Q: The target is a STAS domain-containing protein from Kiloniella, and the binder is an antibody Fv.

Target sequence: MAGEFTFTDHPIFRDMIDEAVKTGARSIQLDLQEVEYIDSAGLGMFLVANERSGEEGWKFSISNPREKVQKMFTLAKLETIVPIITD

Starting design: VH: QVQLQQSGPRLVRPSQTLSLTCAISGDSVTRSFIAWSWIRQSPSRGLEWLGRTYYHPRWSNDYAVSVKSRITVNPDTSRNQFTLQLNSVTPEDTALYYCARYVLLAGHFDIWGQGTLVTVSS VL: QSALTQPASVSGSPGQSITISCTGTSSDEDEDMIISWYQQHPDKAPKVLLYENSKRASGVSSRFSGSKSGNTASLTISGLQAEDQADYHCSSITDSYENVFGGGTKLTVL

Folding the sequences together gives this model.
Amino acid sequence: MAGEFTFTDHPIFRDMIDEAVKTGARSIQLDLQEVEYIDSAGLGMFLVANERSGEEGWKFSISNPREKVQKMFTLAKLETIVPIITD
Amino acid sequence: QVQLQQSGPRLVRPSQTLSLTCAISGDSVTRSFIAWSWIRQSPSRGLEWLGRTYYHPRWSNDYAVSVKSRITVNPDTSRNQFTLQLNSVTPEDTALYYCARYVLLAGHFDIWGQGTLVTVSS
Amino acid sequence: QSALTQPASVSGSPGQSITISCTGTSSDEDEDMIISWYQQHPDKAPKVLLYENSKRASGVSSRFSGSKSGNTASLTISGLQAEDQADYHCSSITDSYENVFGGGTKLTVL
Repeated sequence: MAGEFTFTDHPIFRDMIDEAVKTGARSIQLDLQEVEYIDSAGLGMFLVANERSGEEGWKFSISNPREKVQKMFTLAKLETIVPIITD
Repeated sequence: QVQLQQSGPRLVRPSQTLSLTCAISGDSVTRSFIAWSWIRQSPSRGLEWLGRTYYHPRWSNDYAVSVKSRITVNPDTSRNQFTLQLNSVTPEDTALYYCARYVLLAGHFDIWGQGTLVTVSS
Repeated sequence: QSALTQPASVSGSPGQSITISCTGTSSDEDEDMIISWYQQHPDKAPKVLLYENSKRASGVSSRFSGSKSGNTASLTISGLQAEDQADYHCSSITDSYENVFGGGTKLTVL
């Protein structure tokens, strides 16, 4: 996923999660290495995915956020709920 | 529809504790990704954020450095409200005090209480 | 700690467009700052107009728009009306989780 992640990306994100779950994924890790900006709607989508993972029994995590995106996670307190993985 | 209703005394003597209450209707003080905040306004300092309490995933607080040694913000889940206590007040704490709801994901105060003018005077 | 600088006052005539600036003073934080804007009429609580630099809050007229370039955010009011006469405040959150406000701008509609 690259560039900006906004509300208009919601159907694509939901469909991507649905497809991974349909094929039996036990863990879904979203790589943000090429994402330069994310807004509040994007952060909300990650929360929904994380809640859904707990309800359905799979794991959700985020990897490799760039500095600006990482700062948004920190300021919104998203890191206390959604796992953030860095390599 | 979310509303914030403030209450508390409007006159406090120097060295005493200023105590204000903000009652919440239409929302829960435990709502995730919401910070329940206190802000004051004076002619000399304008709007000044004082502190917040939030349940995420447990109770936490953040306080402005300028008042950190004197301030406490407490939730009350049974009454669905939160309080401000500011200890050891001086006349410089005279201000119009607001409670406000802060939306953590979107980074703004979307609902404000009506304001309470508190005068600190002997 | 970051500070936000606003002009003390601006004025305009009905129908004109005006712009209010909000400038950070810390270079390491300011290009990434996320600004919200509040309108405050006399004896009233502030009301959010914009958040995330340019998004309008629910019920806010499209005459209010926002932008940010570098360390400066701008609120633009087009088609100025008498009821726009108010104080306007910008705000952000710092890396230390403090919310900060600009000093406020008094808009006079002539």

How does this design sit on the target?

A: All structures and outcomes here are computed, not measured, so real binding may differ. Numbering is sequential along each chain; H: and L: mark the antibody's heavy and light chains, and target residues have no prefix.

The site is mostly helical. H:F33 and H:L105 cover a hydrophobic patch of L43, L47, L78 and I81, while L:I93 rests against L75. H:Y54, H:H56, H:D62, H:L104 and L:Y97 surround K77, in a loop. L:E52 hydrogen-bonds to S40, and salt bridges join L:K55 to D39 and L:D95 to K71. Each trial is compared with the incumbent, the best design so far.

Q: What does H:H56L do?

A: It is predicted to be advantageous and is kept. The CDR-H2 histidine hydrogen-bonds to T80 and the K77 backbone, and touches K77 and I81. Leucine retains only the I81 contact, which suggests that nonpolar packing is worth more here than those hydrogen bonds.

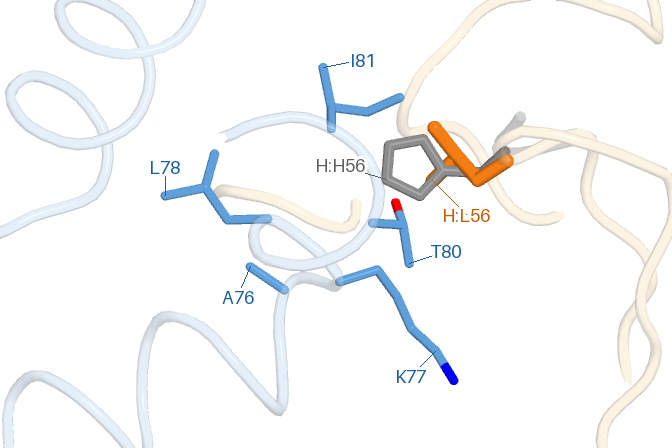
H:H56L near K77, T80 and I81, with the old side chain gray, the new one orange and target residues blue. Only one of the repeated predictions is pictured each time, with dashes for its possible hydrogen bonds; the text follows the consensus of the predictions, so the two can differ.

Q: And L:E52H?

A: Binding becomes far less likely, by the model. Glutamate hydrogen-bonds to both the side chain and backbone of S40, an arrangement histidine may be unable to copy. The variant cannot be placed reliably, so its own contacts are unknown.

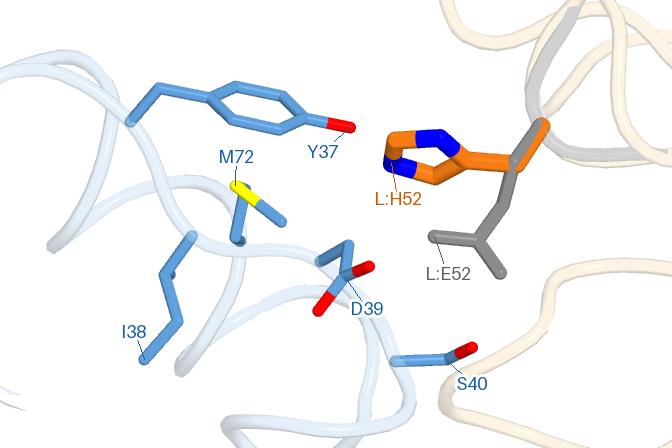
L:E52H near D39 and S40, with the variant laid onto the earlier pose.

Q: How does L:Y97Q fare?

A: The modelled interface improves, and the mutation joins the incumbent. The CDR-L3 tyrosine lies against T74, L75 and K77, bonding to the T74 backbone. Glutamine still touches L75 and hydrogen-bonds to K77, which now also meets H:L56 and lies near the similarly charged H:R52. A slimmer polar partner may suit the lysine better.

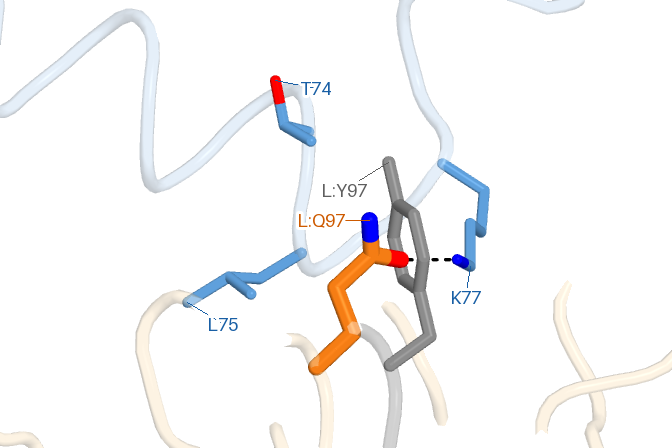
L:Y97Q beside T74, L75 and K77.

Q: What about H:L104I together with L:I93E?

A: The pair is predicted to be severely damaging. The antibody sits differently: H:I104 touches L75 instead of A76 and K77, and L:E93 loses the isoleucine's contact with L75. A charge beside that hydrophobic residue could be costly, as could altered branching in CDR-H3, but the trial cannot separate them.

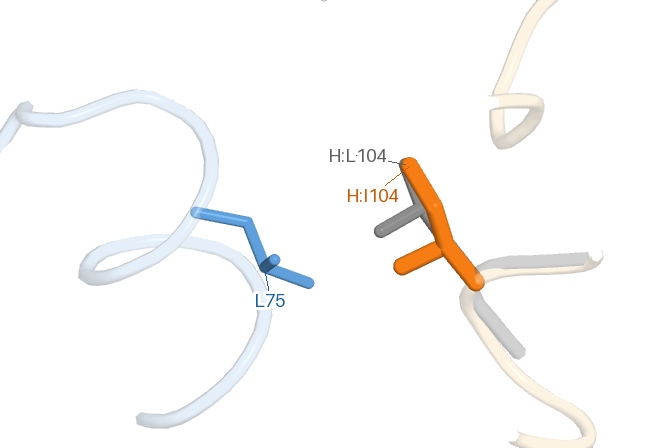
H:L104I beside L75, with the old binder laid onto the new pose.

Q: And H:P57K with H:G107L?

A: This variant is more likely to bind, by the model, and both mutations are carried forward. Proline only grazes T80 and I81, whereas lysine packs against I81. Glycine has no stable contact, whereas leucine reaches M72 and L75. H:L56 also gains T80, though some packing is lost, including that of H:L104 on A76. Added hydrophobic coverage plausibly helps, but neither mutation can be credited alone.

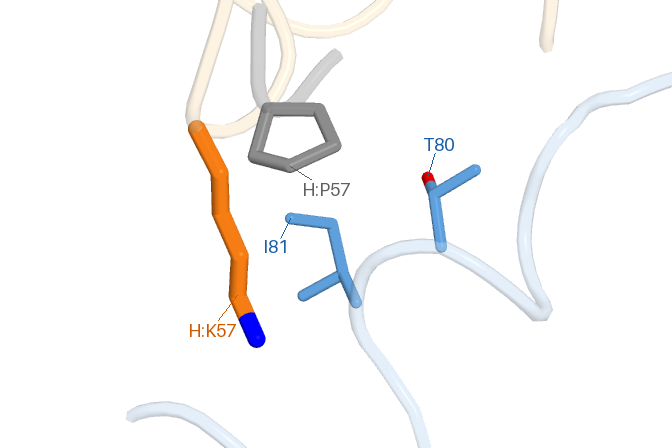
H:P57K beside T80 and I81.

Q: What happens with H:H108P?

A: The modelled interface deteriorates. Neither residue has a steady hold on the target, but neighbouring H:L107 loses M72 while H:L104 regains A76. Proline restricts the backbone and may reshape CDR-H3.

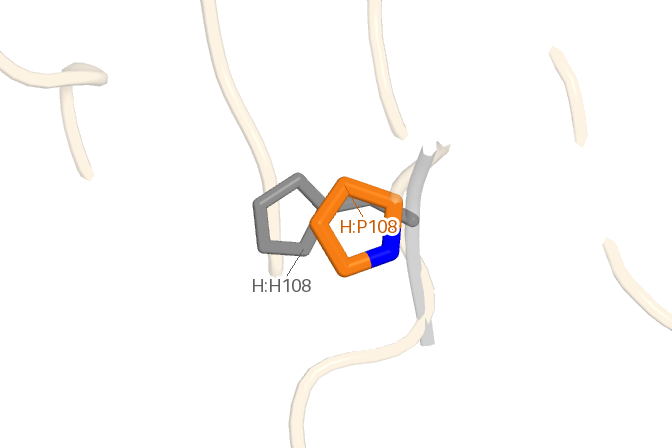
H:H108P, with no target residue close enough to draw.

Q: Suppose H:L56N is combined with L:Q97H?

A: That is predicted to be damaging. Asparagine hydrogen-bonds to T80 and still touches I81, but gives up leucine's packing on K77 and T80. Histidine trades the hydrogen bond to K77 for the contacts tyrosine made at this position. Both drift toward the starting pattern, and either could be responsible.

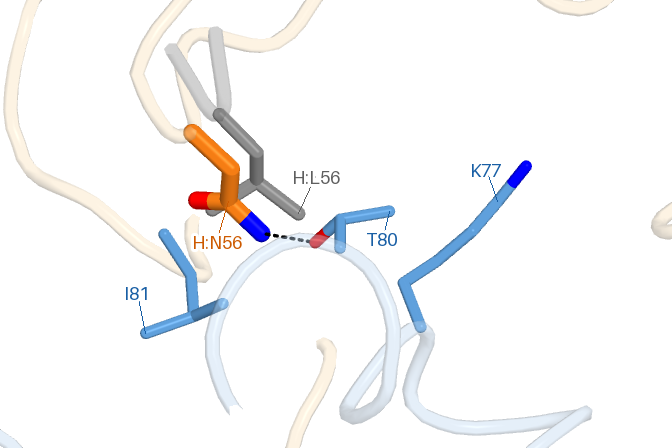
H:L56N near K77, T80 and I81.

Q: What of H:Y54L with L:I93Y?

A: By the model, this variant is less likely to bind. H:L54 still touches K77 but cannot hydrogen-bond through its side chain. L:Y93 keeps the L75 contact and adds K71, while the L:D95 salt bridge to K71 and the L:Q97 bond to K77 disappear. This trial alone cannot divide the blame.

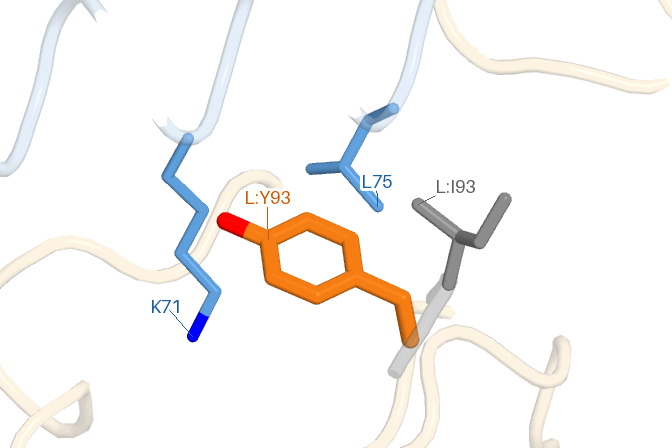
L:I93Y beside K71 and L75.

Q: How about L:Q97S?

A: It is predicted to be tolerated, with no clear gain, so glutamine stays. Serine also hydrogen-bonds to K77, suggesting that a shorter polar side chain can fill the role. H:Y54 loses its bond to K77 without evident cost.

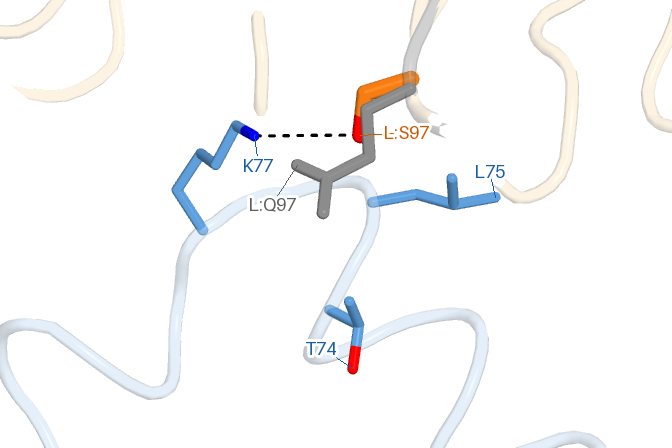
L:Q97S near T74, L75 and K77.

Q: And L:I93Y alone?

A: Predicted binding is about the same, and the incumbent stands. Tyrosine covers L75 as isoleucine does. The H:D62 and L:D95 salt bridges and the H:Y54 hydrogen bond are lost, perhaps offset by new packing on A76 and L75. This points to H:Y54L as the harmful part of the earlier pair, possibly through loss of the ring, since the hydrogen bond seems dispensable.

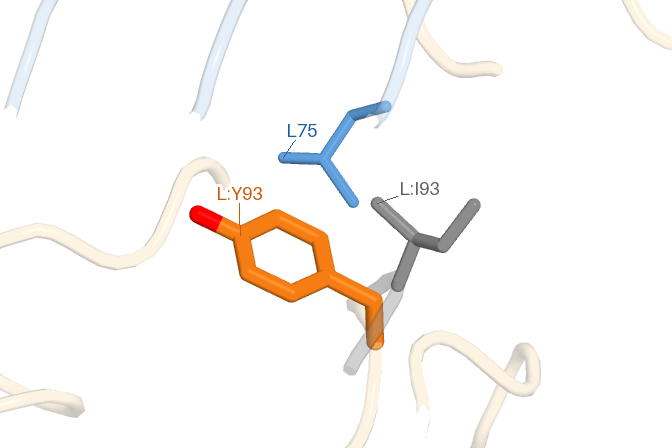
L:I93Y beside L75.

Q: What does H:L104Y do?

A: The model finds it damaging. Tyrosine keeps leucine's contact with K77 and adds A76, but H:D62 loses its salt bridge to K77 and H:L56 leaves I81. The ring may crowd the residues gathered around the lysine.

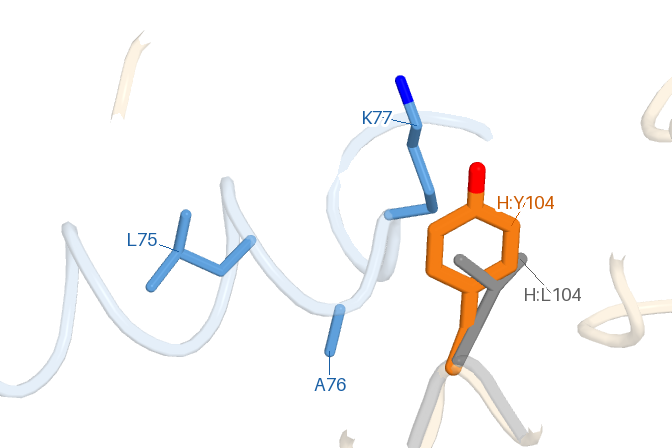
H:L104Y near L75, A76 and K77.

Q: And H:L104W?

A: The modelled interface again deteriorates. Tryptophan still touches K77, but the H:D62 salt bridge breaks and H:L56 loses T80. That bridge also vanishes in the tolerated L:I93Y variant, so the cost of both aromatics may lie more broadly in how their bulk fits.

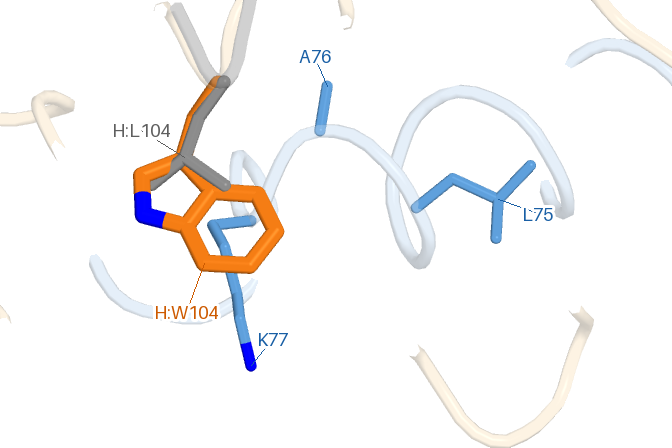
H:L104W near L75, A76 and K77.

Q: What comes of H:F33I?

A: Binding is less likely, by the model. The CDR-H1 phenylalanine spans L47, L78 and I81, while isoleucine reaches only L47. Nearby, H:L105 loses L47, H:K57 loses I81 and H:L56 loses T80. The broad ring appears both to cover the patch and to support its neighbours.

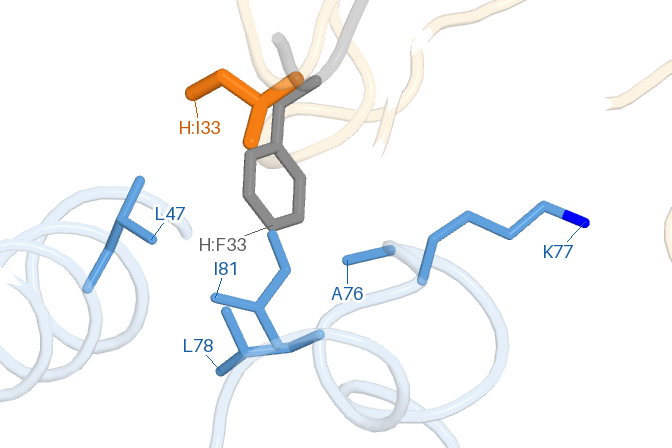
H:F33I near L47, L78 and I81.

Q: How does H:L105Y compare?

A: It is predicted to be damaging. Tyrosine meets L43 and L47 just as leucine does, so the contacts do not explain the result.

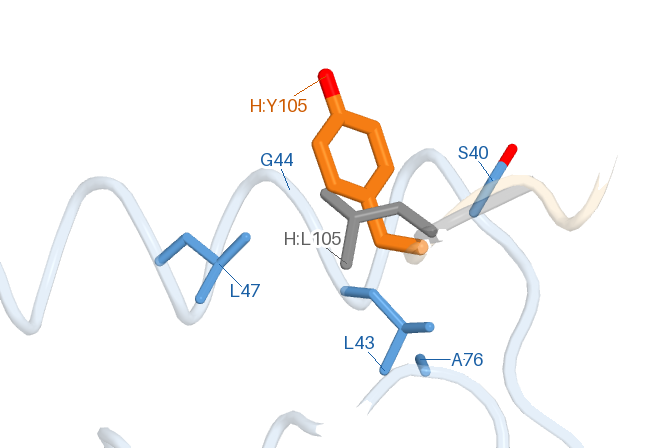
H:L105Y near L43, G44 and L47.

Q: What about L:D30Y?

A: The model tolerates it, without preferring it to the incumbent. Neither side chain at this CDR-L1 position makes a lasting target contact, which probably explains the indifference to such different chemistry.

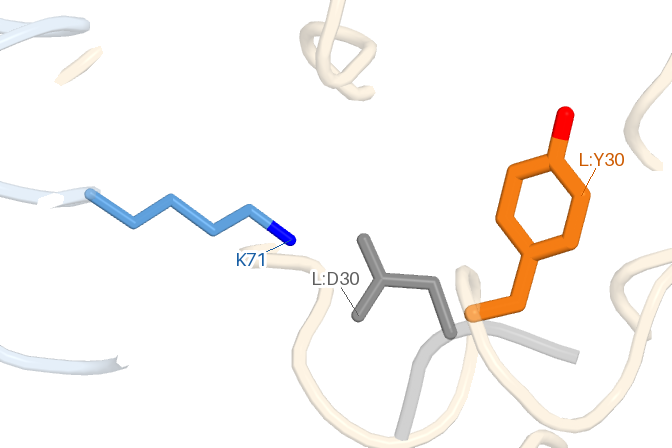
L:D30Y with K71 of the target.

Q: And L:E29D?

A: The modelled interface is about as good as before, and the mutation is not kept. Glutamate has no stable contact, and aspartate, with the same charge, merely brushes K71. H:L56 loses T80 with no apparent penalty.

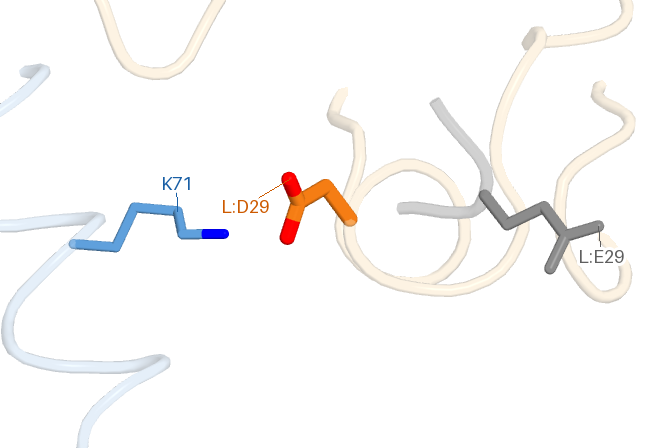
L:E29D near K71, with the old binder laid onto the new pose.

Q: What happens with H:L105Q?

A: The variant is less likely to bind, by the model. Glutamine still lies against L43 and L47, but brings an amide to a nonpolar surface. Since tyrosine also carries a polar group and fares worse, this position seems to prefer a purely hydrophobic side chain.

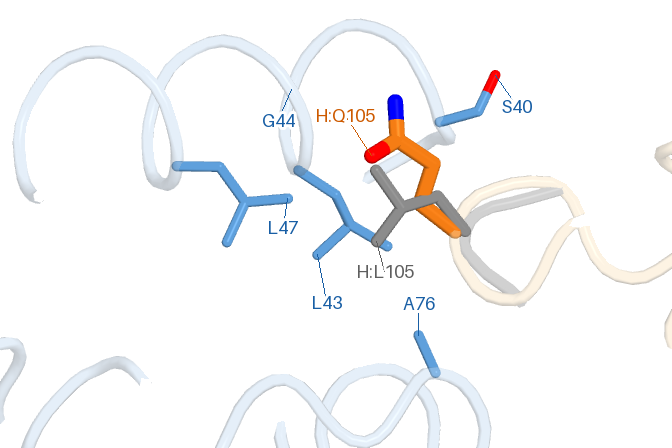
H:L105Q near L43, G44 and L47.

Q: Which design is best overall?

A: The incumbent carrying H:H56L, H:P57K, H:G107L and L:Y97Q. By the model it is far more likely to bind than the start, and its interface is predicted with confidence.

Its sequence: VH: QVQLQQSGPRLVRPSQTLSLTCAISGDSVTRSFIAWSWIRQSPSRGLEWLGRTYYLKRWSNDYAVSVKSRITVNPDTSRNQFTLQLNSVTPEDTALYYCARYVLLALHFDIWGQGTLVTVSS VL: QSALTQPASVSGSPGQSITISCTGTSSDEDEDMIISWYQQHPDKAPKVLLYENSKRASGVSSRFSGSKSGNTASLTISGLQAEDQADYHCSSITDSQENVFGGGTKLTVL

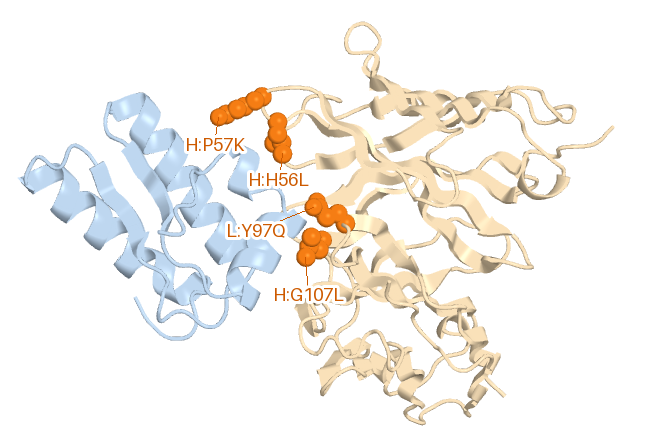
The whole final complex, with the target pale blue, the binder pale orange and side chains that differ from the start as orange spheres.

Q: What does this target want from a binder?

A: The predictions favour hydrophobic cover for its helices: the H:F33 ring over L47, L78 and I81, H:L105 on L43 and L47, and H:L56 against I81. H:L107 on M72 and L75 and H:K57 on I81 are favoured as a pair. L75 accepts either isoleucine or tyrosine at L:93.

Around K77, they favour tyrosine at H:54, leucine at H:104 and a modest polar residue, glutamine or serine, at L:97. S40 appears to want the hydrogen bonds of L:E52. Salt bridges to D39, K68, K71 and K77 complete the modelled interface, though no trial mutates their antibody partners.

The predictions argue against histidine at L:52, large aromatics at H:104, polar groups at H:105, shrinking H:F33 to isoleucine, proline at H:108, and the combinations of H:L104I with L:I93E and H:L56N with L:Q97H.